User: The target is an N-glycosylase/DNA lyase, or one domain of it: MRELKGVRFKKNKAKYIIEARKTFTRENEIRIKSVISSFSDSKKAREWLVKNVKGMGYKEASHFLRNIGFGEDLAILDRHILKNLRLLGVIEDIPKTLTKKRYMEIENKMRKFSRKIGIPLSHLDLLFWSKETGEIFK

The starting minibinder is: LREFQEAHRRKMEIASRLTREQNRELMEAAFKALYLHARIIQGKPVDEREAQRLTDEFERLVEKYEREVEERERRARQ

Folding the sequences together gives this model.
């Protein structure tokens, strides 16, 4: 039963997060898109999302902005992307905790690499993700 | 590097018309070439002949699947 206690806590946390996102996404999506349309800088739009949408991290905000066509220059730093950034030598280590500071540092390194290699950041994202999964969309 | 960039662009143009396996093959070939190009732009040691060879292999695979897609779509129009 001790393992069940740990499992219940984990399940409850995941369920709570899913329900919160679902509720806020449906009820606030139009308002959020309206606010986002006021930004010319996708990084500022992402900061607003992280600050103002409960449960929204940098990865999730970047993914949301990408889906609405406003996040092409933002990195979605999931495990597949971090793995491949390390393999390519863009970063030396995959951090155990992806703090705001670390997220920005890695994204900036990826952006600089993108400019040097001449492949848009969003294309690098898809290339790494597709390599791992065989899918063409994230 | 320009050859790699162009092959990547062509791959992206056909990706939605390819199977999961074909896309996986293309992405693996692209990544192998990318790895060596990444070393070149970072100023790290690289066998430039190998970088060119892997780029050519990636381009050939893109070209192969471009032809397969065109042939399949031509037959479907009949």
């Amino acid at each position: 039963m001790r393992e069940l206690k740990g499992v219940r806590f984990k399940k409850n946390k995941a369920k709570y997060i899913i329900e919160a996102r679902k509720t806020f996404t449906r009820e606030n999506e139009i308002r959020i898109k309206s606010v986002i349309s006021s930004f010319s800088d996708s990084k500022k739009a992402r900061e607003w999302l992280v600050k103002n949408v409960k449960g929204m991290g940098y990865k999730e905000a970047s993914h949301f902005l990408r889906n609405i066509g406003f996040g092409e220059d933002l990195a979605i730093l999931d495990r597949h992307i971090l793995k491949n950034l390390r393999l390519l030598g863009v970063i030396e280590d995959i951090p155990k905790t992806l703090t705001k500071k670390r997220y920005m540092e890695i994204e900036n390194k990826m952006r600089k690499f993108s400019r040097k290699i001449g492949i848009p950041l969003s294309h690098l994202d898809l290339l790494f993700w597709s390599k791992e999964t065989g899918e063409i969309f994230k | 590097l320009r050859e790699f960039q162009e092959a990547h662009r062509r791959k992206m143009e056909i990706a939605s018309r390819l199977t999961r396996e074909q896309n996986r093959e293309l992405m693996e070939a692209a990544f192998k070439a990318l790895y060596l190009h990444a070393r070149i732009i970072q100023g790290k040691p690289v066998d430039e002949r190998e970088a060119q060879r892997l780029t050519d292999e990636f381009e050939r695979l893109v070209e192969k699947y471009e032809r397969e897609v065109e042939e399949r779509e031509r037959r479907a129009r009949q």

Where do they meet?

Model: Two binder helices cover a largely helical, hydrophobic patch that includes the target's Leu88, Phe113, Ile117 and Leu127, bordered by Asn84, His123 and a loop carrying Ile136. Residues numbered 84 or higher are the target's; lower ones are the binder's. All structures and outcomes here are computed, and none has been tested experimentally.

User: Met27 rests on Leu127 and Ser130, and Leu34 on Ile117. Should I expect M27P/L34W to boost binding?

Model: No, expect a steep decline, with no reliable pose predicted. Proline may disrupt the second helix, and tryptophan may be too bulky.

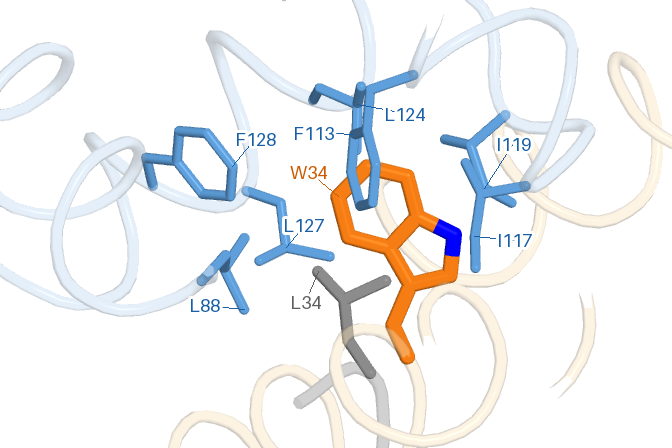
L34W overlaid on the earlier pose near Leu88, Phe113 and Ile117, with the old side chain gray, the new one orange and target residues blue. These views use one predicted model apiece and draw its polar contacts as dashes; some don't hold up in repeat predictions, and the text doesn't count them.

User: Ala15 has no steady contact, while Ala38 touches Phe113. With A15I/A38Y, does the binder become less sticky?

Model: Yes, much less in the prediction, which finds no convincing pose. Tyrosine may not fit where alanine's methyl sits.

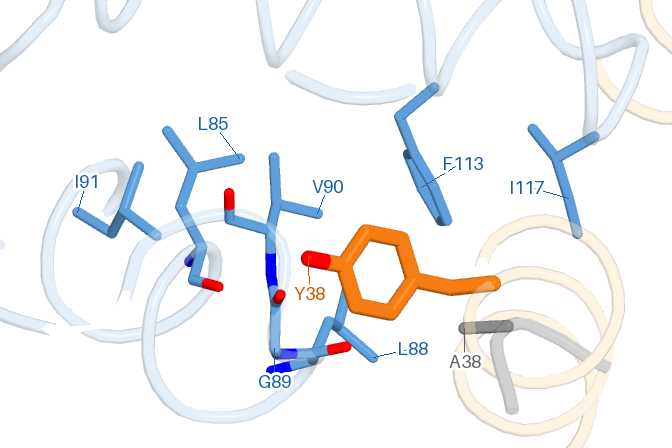
A38Y overlaid on the earlier pose near Leu88 and Phe113.

User: Leu34 meets Ile117, and Ile41 lies against Phe113, Lys116 and Ile117. Could L34R/I41M cost some grip?

Model: Yes, the predicted grip loosens and the pose changes. Arg34 contacts Leu127 and Gly134 and hydrogen-bonds to Ser130, while Met41 only grazes Ile136. A charge probably suits the original hydrophobic spot poorly.

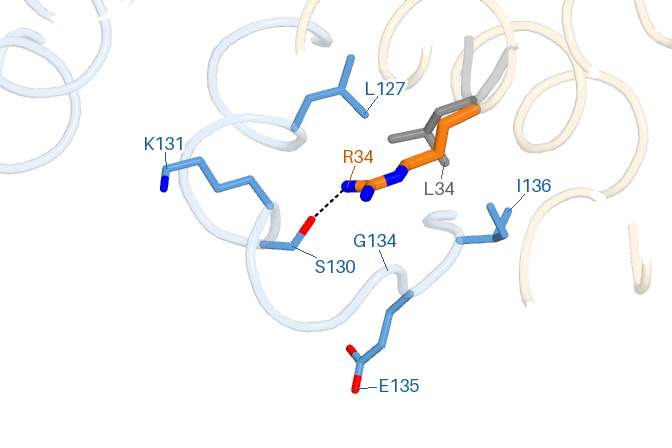
L34R near Leu127, Ser130 and Gly134, with the old binder overlaid on the new pose.

User: Arg20 forms a salt bridge with Glu135, and Phe31 touches Asn84, Leu87, Phe128 and Lys131. Is binding preserved in R20E/F31Y?

Model: Preserved and improved, by prediction, so this becomes the current lead. Tyr31 hydrogen-bonds to Asn84 and keeps Phe128 and Lys131, though it and Tyr35 leave Leu87. Glu20 loses the salt bridge and merely brushes Ile136, which Met27 now contacts. The new hydroxyl plausibly helps, but neither substitution is tried alone.

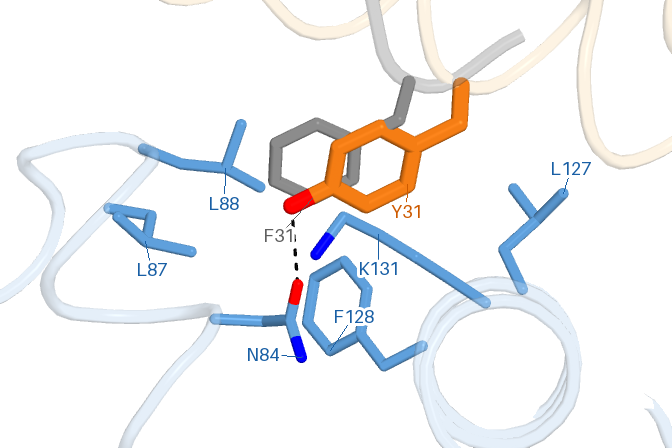
F31Y near Asn84, Phe128 and Lys131.

User: In that lead, Arg24 touches Ile136, and Ile41 still meets Phe113, Lys116 and Ile117. Should I expect a boost from R24F/I41V?

Model: No, a decline is likely. Val41 keeps those partners, while Phe24 only skims Ser130 and Thr133. Ile136 trades Asn23 and Met27 for Glu28 and Tyr31, and Gln42 leaves Gly89. These shifts don't single out a cause.

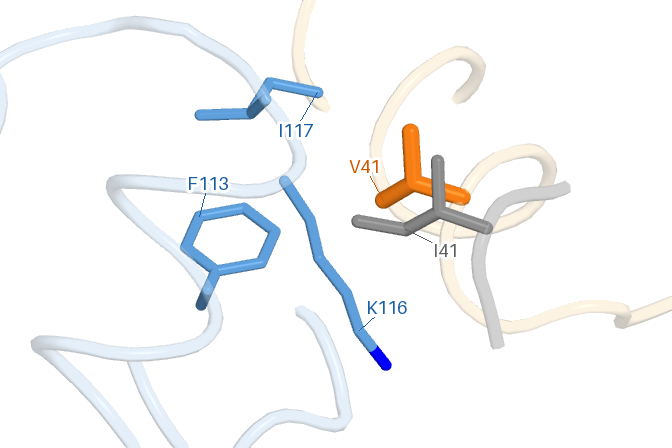
I41V beside Phe113, Lys116 and Ile117.

User: Asn23 and Arg24 both touch Ile136. Does N23F/R24F make the binder less sticky?

Model: No, it is predicted to become stickier, and is now the current lead. Phe23 covers Ser130 and Ile136, and Phe24 spans Ser130, Gly134, Glu135 and Ile136. Tyr31 gains Leu127 and Leu34 gains Leu88, while Met27 releases Ile136. The rings probably bury the loop together; given the previous step, Phe24's value seems to depend on its companions.

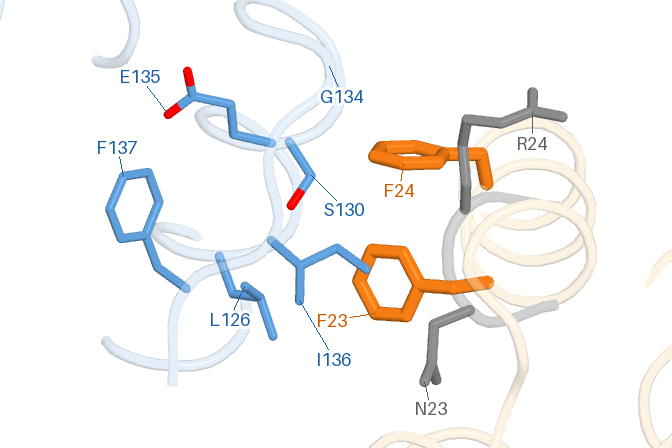
N23F/R24F near Ser130, Gly134, Glu135 and Ile136.

User: Phe4 rests on Ile119, and Gln42 touches Gly89 and hydrogen-bonds to Leu88's backbone. Could F4G/Q42L weaken the grip?

Model: Yes, the modelled grip loosens sharply, leaving no dependable pose. Glycine removes a ring and favors helix fraying, and leucine's side chain cannot hydrogen-bond. Either could be responsible.

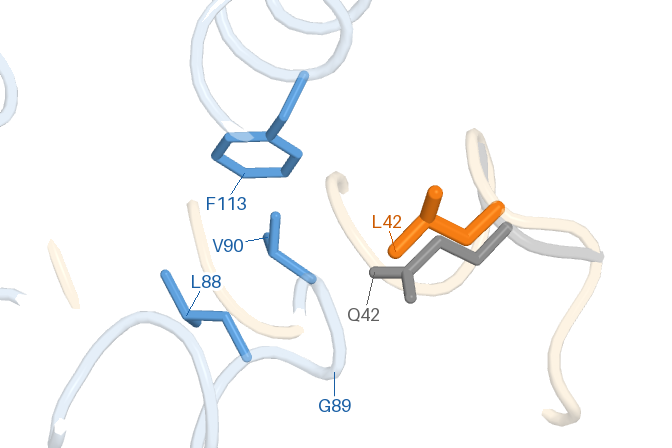
Q42L overlaid on the earlier pose near Leu88 and Gly89.

User: Tyr31 hydrogen-bonds to Asn84 amid Leu88, Leu127, Phe128 and Lys131. Ala38 touches Leu88 and Phe113. Does binding survive Y31F/A38I?

Model: No, predicted binding is greatly reduced, and the pose is uncertain. The starting design docks with Phe31, so crowding by Ile38 is the likelier cause.

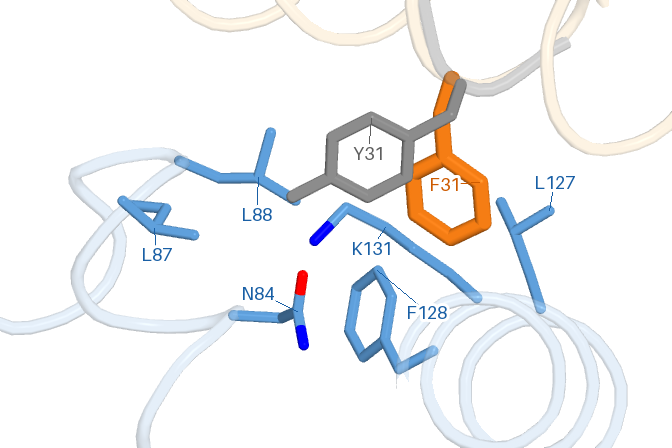
Y31F overlaid on the earlier pose near Asn84 and Phe128.

User: Met12 lies on His123 and Leu126, and Ala38 on Leu88 and Phe113. Should M12L/A38V boost binding?

Model: No, expect a large drop, without a credible pose. Even valine may be too big at 38, although Leu12 could also contribute.

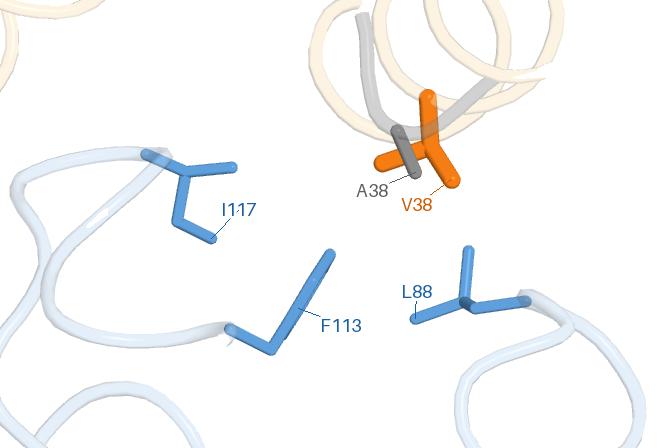
A38V beside Leu88, Phe113 and Ile117.

User: Y31T/A38I alters the ring at Asn84 and the methyl at Phe113. Is the binder less sticky?

Model: Yes, far less by prediction, with no settled pose. Threonine has a hydroxyl but probably lacks tyrosine's reach, and Ile38 again adds bulk.

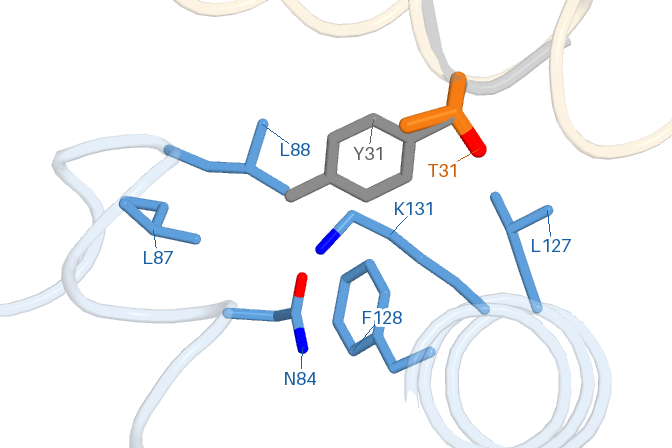
Y31T overlaid on the earlier pose near Asn84, Leu127 and Phe128.

User: Could Y31F/A38L, at those same two contacts, cost some grip?

Model: Yes, the computed grip is far looser, and no pose is trustworthy. Leucine branches farther from the backbone than isoleucine yet fares no better, suggesting that size matters at 38.

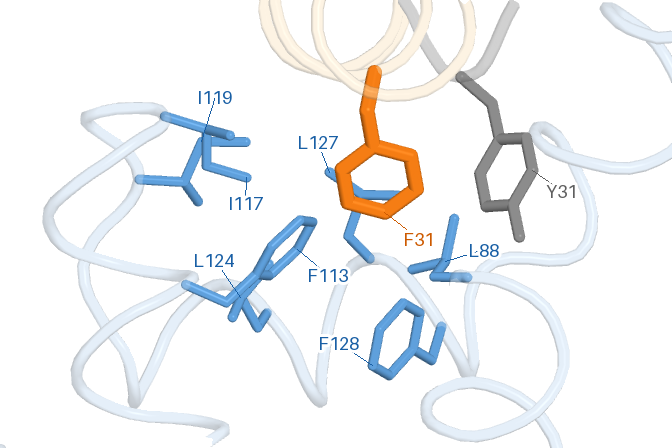
Y31F, with the target's Leu88, Leu127 and Phe128.

User: Leu34 touches Leu88 and Ile117, and Tyr35 touches Leu88. Is binding preserved in L34A/Y35F?

Model: No, it is predicted to fall steeply, with no clear pose. Alanine probably leaves a hydrophobic gap, though losing Tyr35's hydroxyl may matter too.

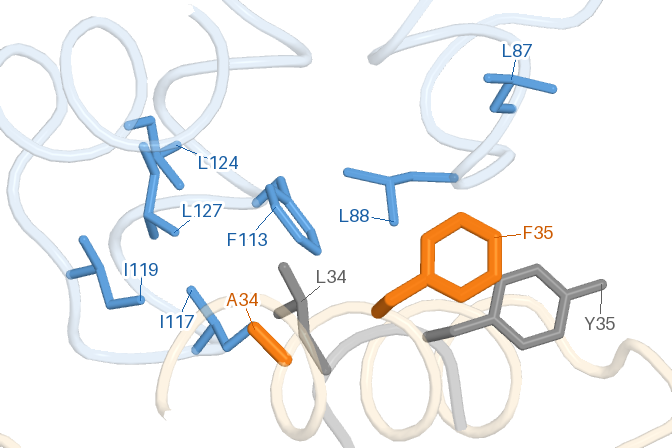
L34A/Y35F near Leu87, Leu88 and Ile117.

User: His8 touches Ile119 and hydrogen-bonds to His123, while Leu34 bridges Leu88 and Ile117. Should I expect H8K/L34M to help?

Model: No, a severe decline is likely, and the placement is unreliable. Lysine may not reproduce histidine's fit, and flexible methionine may fill leucine's space less snugly.

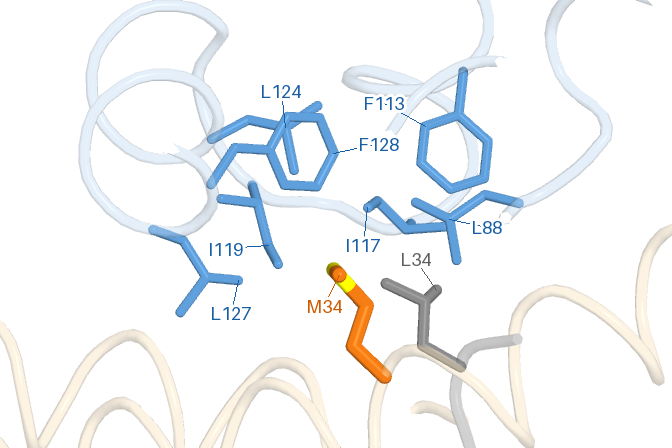
L34M near Leu88, Phe113 and Ile117.

User: Gln5 touches Ile117 and Gly118, hydrogen-bonding to Ile117's backbone. Phe24 covers Ser130 and the Ile136 loop. Does Q5H/F24L reduce stickiness?

Model: Yes, the binder is predicted to be less sticky. His5 bonds to Gly118's backbone instead, and Leu24 retains only Gly134. Leucine seemingly cannot cover the loop as a ring does.

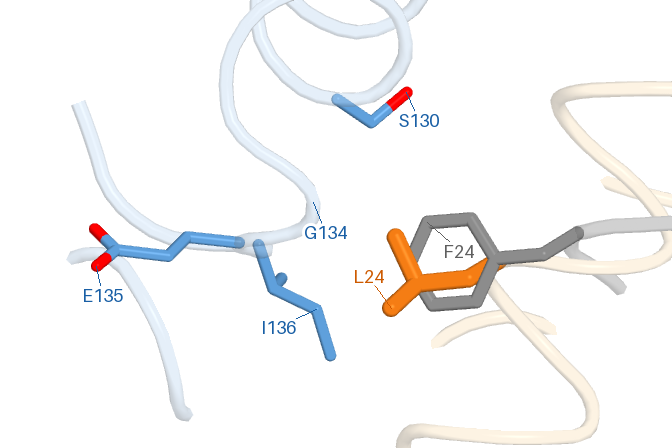
F24L near Ser130, Gly134, Glu135 and Ile136.

User: Phe23 sits on Ser130 and Ile136, and Tyr31 bonds to Asn84. Could F23Q/Y31N loosen the grip?

Model: Yes, the modelled grip loosens greatly. Gln23 has no lasting contact, Asn31 just brushes Leu127 and Phe128, and Phe24 loses Ser130 and Glu135. These smaller, polar side chains apparently cannot replace the aromatic packing.

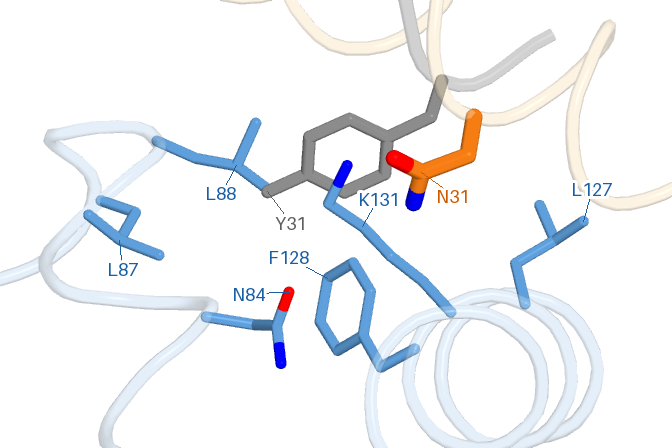
Y31N near Asn84, Leu127 and Phe128.

User: Phe23 meets Ser130 and Ile136, and Met27 meets Leu127, Ser130 and Lys131. Does F23L/M27K preserve binding?

Model: No, predicted binding is reduced. Leu23 makes no steady contact, Lys27 skims Leu126 and Trp129, and Tyr31 loses Leu127. Phe24 again loses Ser130 and Glu135, hinting that Phe23 holds it in place.

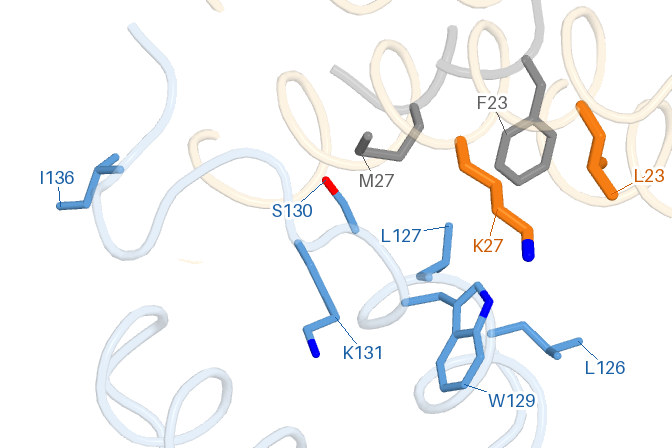
F23L/M27K near Leu126, Leu127, Trp129, Ser130 and Ile136.

User: His8 bonds to His123, and Ala38 faces Leu88 and Phe113. Should H8Y/A38Y boost binding?

Model: No, expect a sharp decline, with no believable pose. Tyr38 probably crowds the target, and Tyr8 may forfeit the hydrogen bond.

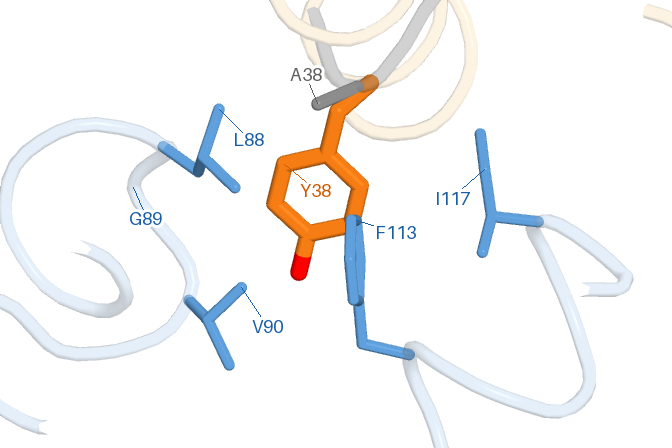
A38Y overlaid on the earlier pose near Leu88, Gly89 and Phe113.

User: Which design comes out best?

Model: The one carrying R20E/N23F/R24F/F31Y, predicted to bind far better than the start, with a confidently modelled interface: LREFQEAHRRKMEIASRLTEEQFFELMEAAYKALYLHARIIQGKPVDEREAQRLTDEFERLVEKYEREVEERERRARQ

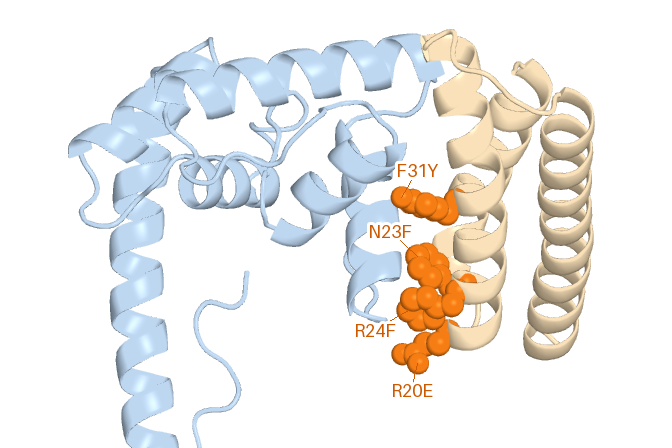
The final complex, with the target pale blue, the binder pale orange and side chains that differ from the start as orange spheres.

User: What does this target want from a binder?

Model: Substitutions come in pairs throughout, so individual roles are inferred. The predictions favor aromatic rings at binder positions 23 and 24 over Ser130 and the Ile136 loop, and tyrosine at 31, packing against Phe128 and bonding to Asn84. The hydrophobic center suits Met27, Leu34, Tyr35 and Ile41, with a small alanine at 38. Along the first helix, they favor keeping Phe4 on Ile119 and His8 and Met12 at His123, plus the bonds from Gln5 and Gln42 to the target's backbone. The Arg20 salt bridge appears dispensable. They disfavor enlarging 38, changing size at 34, placing charges at 27 or 34, shrinking the rings, and putting proline or glycine into the helices.